The starting design is a 67-residue helical minibinder that sits with its first and third helices against the target, a SUKH-3 immunity protein from Streptomyces.

Target: MPRLTTPAAIDAWLTEGGWHPGRDVGEDAASEAIAAVVETYRTEGVDIAPSAPAVTFIREHAFVKVLKQADPDDYVEFKPILAFKGQAEDIEELGKSLGTTLFPIGWDTYEGGTFLIDENDRFFYVHWSGNHYLGTGKYAALISLMTDDFKDAEDLYV

Starting design: MPSFHKAKEVMKKYKENGKIDVEELKEVFKDFPPENAKKLYQVLSFLFDQYGADEDELVEVIEAIQQ

Predicted complex (target, then binder):
């Protein structure tokens, strides 16, 4: 798979999954997906709410699936999600450590990490190996993801 | 570092053969930090449910990995 090192390369990659400039799944679809994941987290005892960056990202990208590797089972999927049972408290603890409010916006089926965004448009990746910071803004974050250039989220703990 | 991709490959073979290759899963998770046992359970529980594996086998596999 090619290394995606520019915003234009990221846009081309997202386009393979049905994304386009100006894409909007609409208020109703976004609100429904958000409400469903909020309820799922609540069943694990965790209250989450989307910030403006989360709503904006979800409206533009929700339900886009893009290949990460040649295998069609290995993709990035953008949607509000609780990928693994019991993960909600881990995400809550990360938000407290960062002093921010995190909201889930997707996951990676190749390595099994969950993508999160905070109210400052910072992107995080929760994985078995640890908690990672991907960057501020979607292009920095997706380039970081696709080039395996992860920073330690602990560097941002308050 | 554990690989979700490699664990998925073991579970795909289970779907074909009806038997979980415990030794291959141990190899996938061999460097998994013991303090992250909760994350091991989360990943394996998801995979066993996804591929229809028995909960009794899940406990056995987790115990084998953590030895």
């Amino acid at each position: 798979m090619p290394r995606l090192t520019t915003p234009a390369a990221i846009d081309a990659w997202l386009t393979e999954g049905g994304w386009h400039p100006g894409r909007d799944v609409g208020e109703d679809a976004a609100s429904e997906a958000i409400a469903a994941v909020v309820e799922t987290y609540r069943t694990e005892g965790v209250d989450i709410a989307p910030s403006a960056p989360a709503v904006t990202f979800i409206r533009e990208h929700a339900f886009v699936k893009v290949l990460k590797q040649a295998d069609p089972d290995d993709y990035v999927e953008f949607k509000p999600i609780l990928a693994f049972k019991g993960q909600a408290e881990d995400i809550e603890e990360l938000g407290k450590s960062l002093g921010t409010t995190l909201f889930p916006i997707g996951w990676d089926t190749y390595e099994g990490g969950t993508f999160l965004i905070d109210e400052n448009d910072r992107f995080f990746y929760v994985h078995w190996s640890g908690n990672h910071y991907l960057g501020t803004g979607k292009y920095a974050a997706l380039i970081s993801l696709m080039t395996d250039d992860f920073k330690d989220a602990e560097d941002l703990y308050v | 570092m554990p690989s979700f991709h490699k664990a998925k490959e073991v579970m795909k073979k289970y779907k074909e053969n009806g038997k979980i290759d415990v030794e291959e899963l141990k190899e996938v998770f061999k460097d998994f930090p013991p303090e992250n046992a909760k994350k091991l359970y989360q990943v394996l529980s998801f995979l066993f449910d996804q591929y229809g594996a028995d909960e009794d086998e899940l406990v056995e596999v987790i115990e084998a990995i953590q030895q």

On binder helix 1, F4 nestles among the target's F84, W107 and the stretch from T109 to G112. Helix 3 lies across the target's F84 and W128 and reaches its acidic E89 and D90. All structures and binding effects here, however plausible, are computed predictions and have not been measured. Each mutant is made from the template, meaning the best design so far, and mutations are always in the binder.

K12R/K38E/F46L alters two lysines, one paired with target D73 and the other with E89 and D90, and a helix 3 ring resting on target F84 and W107. Placed in the template, it shifts predicted binding unfavorably. No reliable pose emerges. Putting an acid beside two acids may contribute, but the mutations cannot be separated.

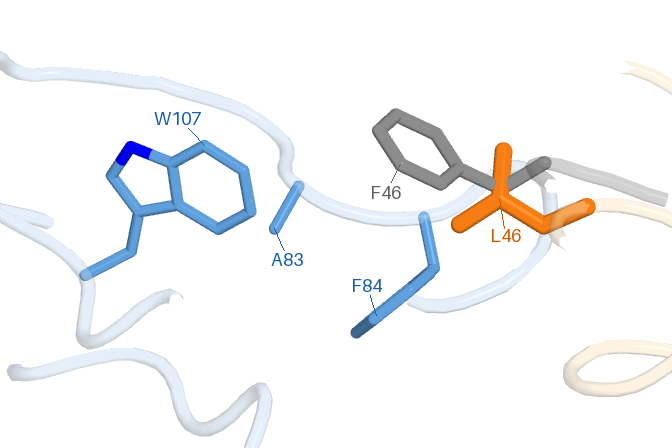
F46L beside target A83, F84 and W107, with the old side chain gray, the new one orange and target residues blue. In every panel, a dashed line is a polar contact in that particular model; the text follows the consensus of the predictions, so the two can differ.

Q42H replaces a helix 3 glutamine that hydrogen-bonds to the target's D90 and G86 backbone. With this mutation, the complex is expected to form about as readily. The histidine lies against target K85 and bonds to its backbone, while target D90 trades its salt bridge from binder K38 to K39. These exchanges may roughly cancel, and the template keeps Q42.

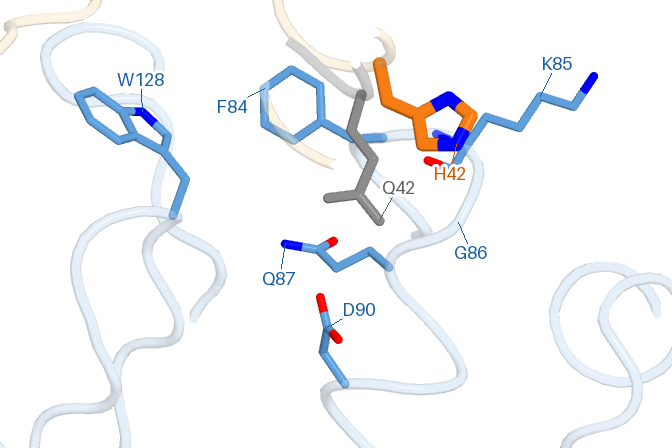
Q42H with target K85, G86 and D90.

F4Q/H5R/F46L removes both rings that touch target F84 and W107, along with the helix 1 histidine against target Y110. This mutant is predicted to be a weaker binder than the template. Its placement is uncertain, though lost aromatic packing is a plausible cause.

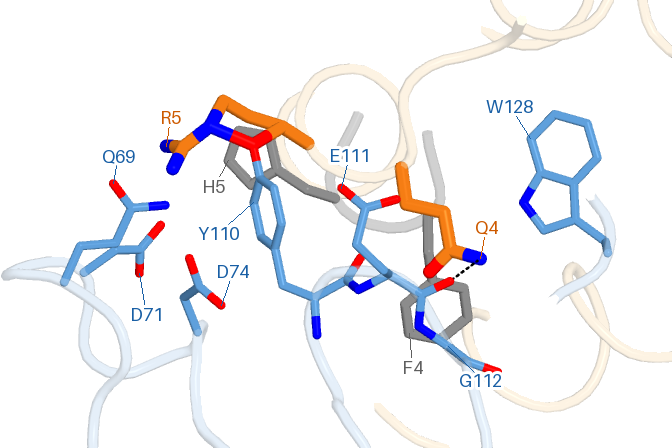
F4Q and H5R near target D74, Y110, E111 and W128.

F46M changes only the helix 3 ring on target F84 and W107. Compared with the template, the mutant binds more weakly in the model and finds no dependable pose. Methionine is still hydrophobic, which suggests that this patch prefers a flat ring to a flexible chain.

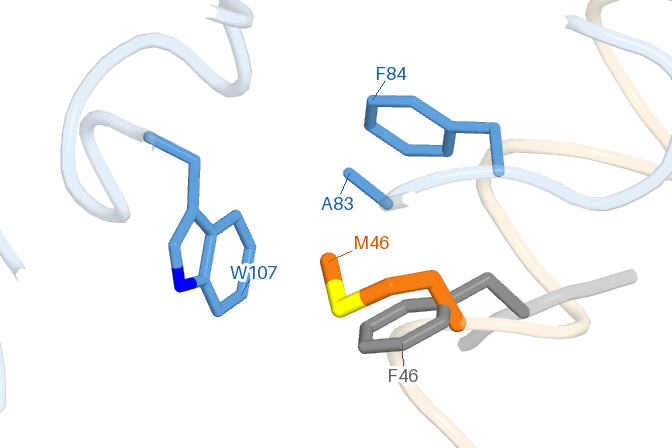
F46M beside target A83, F84 and W107.

F46E substitutes an acid for that same ring on target F84 and W107. In the template, it moves computed binding in the unfavorable direction. New contacts cannot be assigned, but holding a charge against aromatic side chains probably costs favorable interactions with water.

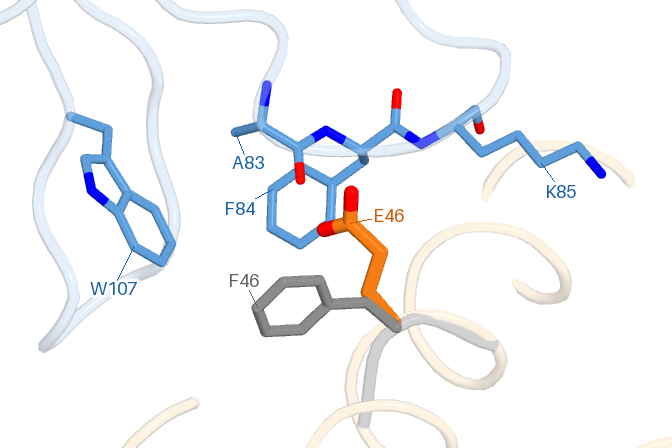
F46E laid onto the template's pose, near target F84, K85 and W107.

F4S/V43R/F46W changes both phenylalanines facing target F84 and W107, plus a helix 3 valine touching target W128. With these mutations, the complex is predicted to form less readily, and its geometry is unresolved. Tryptophan at 46 cannot be judged separately, since the other two mutations give up nonpolar side chains.

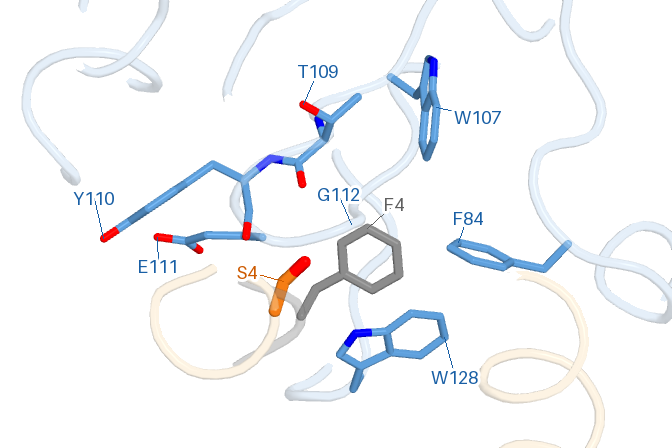
F4S laid onto the template's pose, among target F84, W107 and Y110.

F4E replaces just the ring tucked among target F84, W107 and T109 through G112. As a variant of the template, it is a weaker predicted binder. No clear pose results, and the likely explanation is that a carboxylate suits neither the aromatic walls nor the target's nearby E111.

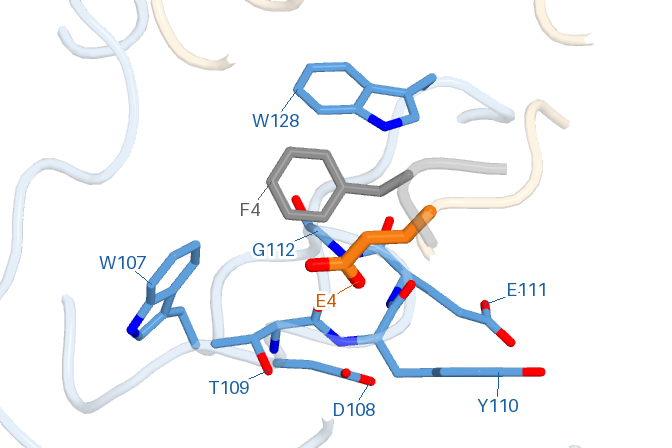
F4E laid onto the template's pose, near target W107, T109, E111 and G112.

K8S/F46Y/D49E spans both contacting helices. K8 pairs with target D74 and bonds to the backbone of D73 and T109, F46 rests on target F84 and W107, and D49 has no lasting partner. Set against the template, the mutant is predicted to bind tighter, and it becomes the new template. S8 makes no steady contact, Y46 keeps a ring on target F84, and E49 forms a salt bridge with target K85. Elsewhere, binder M1 and S3 gain hydrogen bonds to the target's Y110–E111 loop, while K12 loses its salt bridge and F4 some packing. Glutamate's longer reach may help, but no single mutation can be credited.

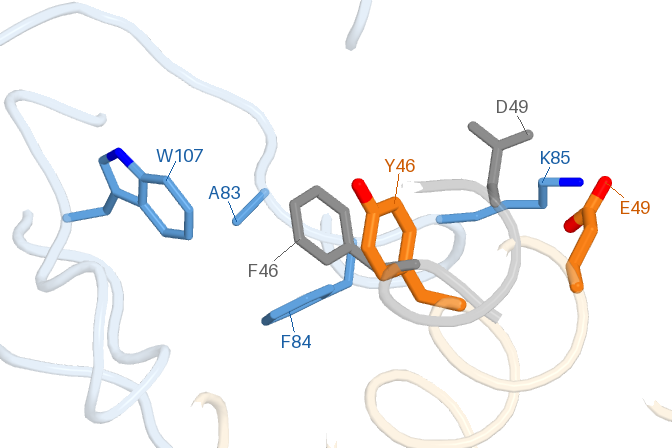
F46Y and D49E with target F84, K85 and W107.

M1K changes the binder's first residue, whose backbone hydrogen-bonds to target E111. Introduced into the new template, it shifts modelled binding unfavorably. The lysine forms salt bridges with target E111 and D148, but binder S3 loses its bonds to the backbone of target Y110 and E111. Exposed ion pairs may be poor compensation for that close fit.

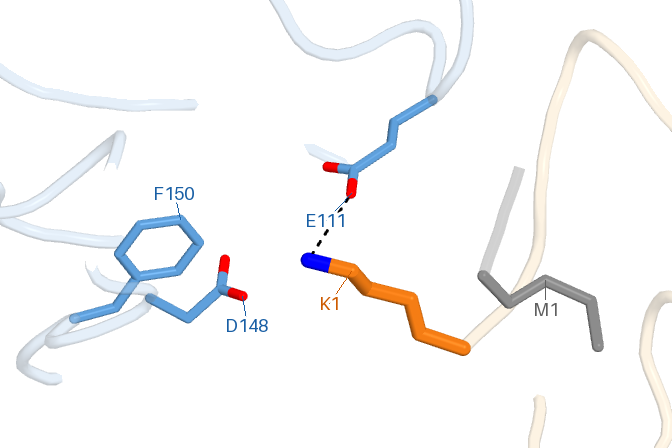
M1K near target E111, D148 and F150, with the old binder laid onto the new pose.

Q42R lengthens the side chain that bonds to the target's G86 backbone and D90, and gives it a charge. If the binder takes this mutation, the complex is expected to form less readily. Arginine keeps the bond to target G86 and forms salt bridges with E89 and D90, yet binder M1 and S3 lose hydrogen bonds to the target's Y110–E111 loop. Accommodating it may pull the N-terminus out of position.

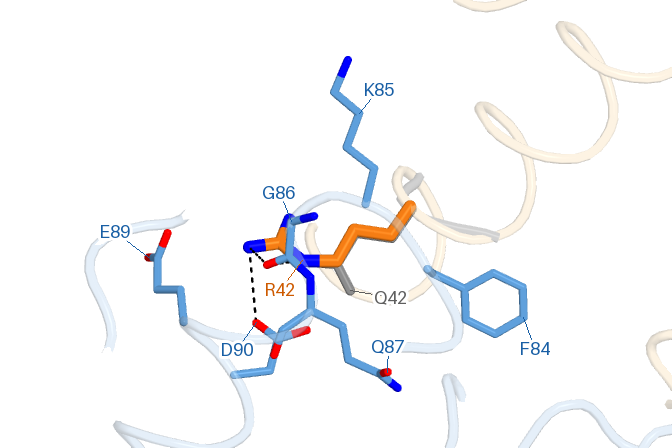
Q42R with target G86, Q87, E89 and D90.

P2V replaces the proline just before helix 1, which leans on target Y110. This variant is predicted to be a far weaker binder than the template and has no convincing pose. A branched side chain may hinder the backbone's approach to the target loop.

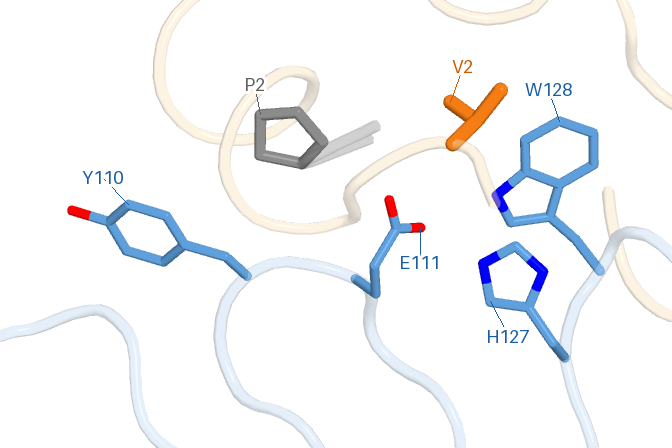
P2V laid onto the template's pose, near target Y110, E111 and W128.

S3H/H5Y/K39T alters two helix 1 residues whose backbones bond to target Y110, and a helix 3 lysine lying on target W128. Binder S3 also bonds to target E111 and W128. Next to the template, the mutant is computed to bind much more weakly. Crowding by the larger rings is conceivable, but there is no trustworthy pose to show it.

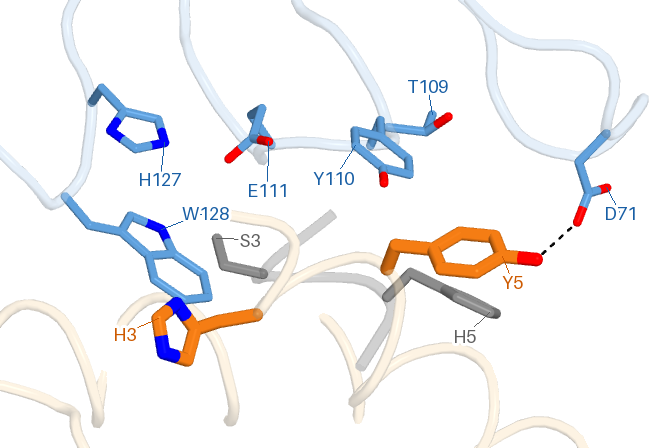
S3H and H5Y near target D71, Y110, E111 and W128.

S3N/F4I/Y46Q changes the same hydrogen-bonding serine and both rings that touch target F84. In the template, it shifts predicted binding sharply for the worse. The binder cannot be placed with confidence. Losing both aromatics is a likely cause, in keeping with the single mutants at 4 and 46.

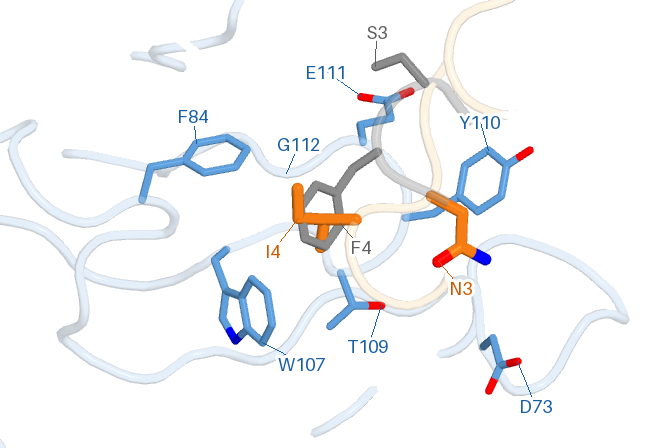
F4I and S3N among target F84, W107, Y110 and E111.

D31I replaces a helix 2 aspartate that only grazes target W128. With this mutation, the complex is predicted to form more readily, so I31 joins the template. The isoleucine has no persistent target contact. Binder F4 and the F32 backbone now engage target W128, binder S3 moves a hydrogen bond from W128 to H127, and binder P33 loses its packing on W128 and S129. The benefit therefore seems indirect, perhaps a resettling around the target's tryptophan.

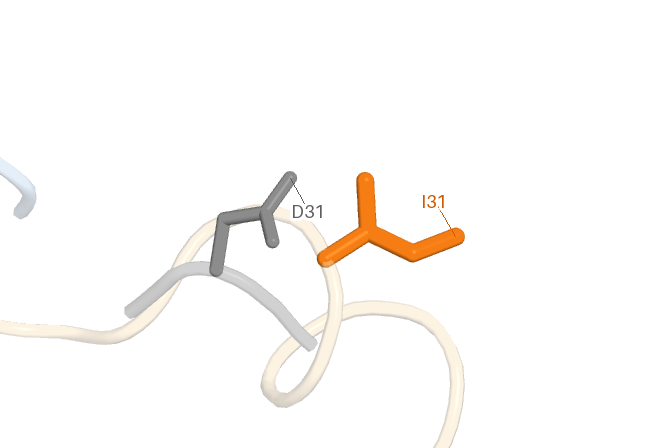
D31I, with no target residue close enough to be drawn.

P2G removes the proline ring that rests on target Y110. As a variant of the template, it is a far stronger predicted binder, and it is carried forward. The glycine backbone hydrogen-bonds to target E111, binder S3 adds bonds to the same glutamate, and binder F4 regains target T109. Given the result with valine, glycine's small size and backbone freedom probably matter more than the removal of proline itself.

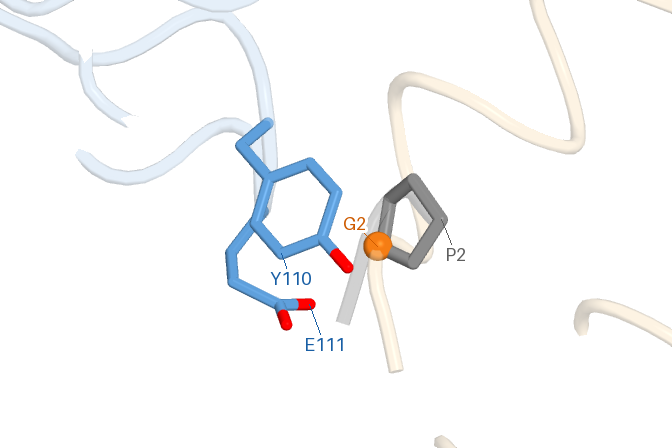
P2G beside target Y110 and E111.

F4Q/F29Y/Q42S changes the ring now surrounded by target F84, W107 and W128, a helix 2 ring also touching W128, and the glutamine bonded to target G86 and D90. Relative to the template, the mutant is expected to bind far more weakly. No pose is well defined. A polar residue at 4 is a reasonable suspect, although the other mutations may share the cost.

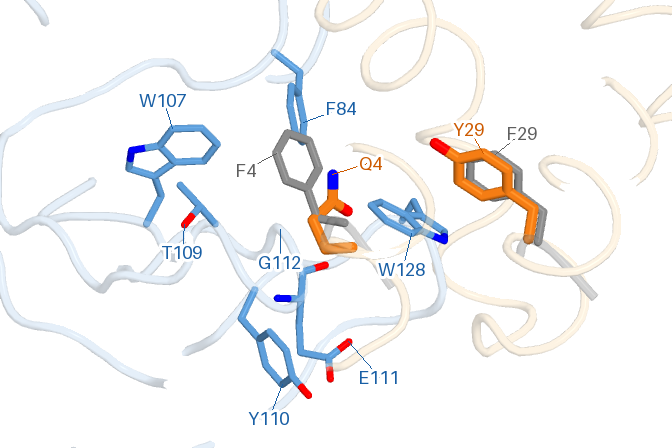
F4Q and F29Y laid onto the template's pose, near target F84, W107 and W128.

The best design overall carries P2G/K8S/D31I/F46Y/D49E. It is predicted to bind far better than the starting design, with a confidently modelled interface.

Final design: MGSFHKASEVMKKYKENGKIDVEELKEVFKIFPPENAKKLYQVLSYLFEQYGADEDELVEVIEAIQQ

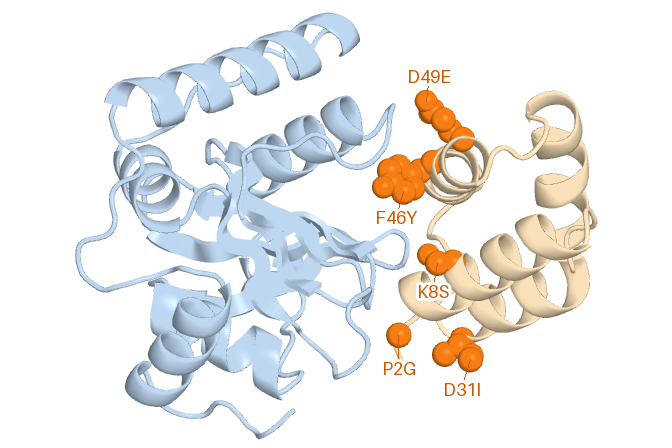
The whole final complex, with the target pale blue, the binder pale orange and the side chains that differ from the start as orange spheres.

Against this target, the predictions favor an aromatic core: phenylalanine at binder position 4, among target F84, W107 and W128, and tyrosine or phenylalanine at 46, against target F84. They favor glycine at 2, followed by S3, F4 and H5, so that the binder's backbone can hydrogen-bond along the target's Y110–E111 loop. Binder F29, P34, K39 and V43 supply nonpolar surface around target W128. At the polar edge, binder K38 pairs with target E89 and D90, binder Q42 bonds to target G86 and D90, and binder E49 meets target K85.

The predictions disfavor glutamate at 4 or 46, methionine at 46 and valine at 2. They also disfavor lysine at 1 and arginine at 42, whose added salt bridges come with the loss of hydrogen bonds at the binder's N-terminus.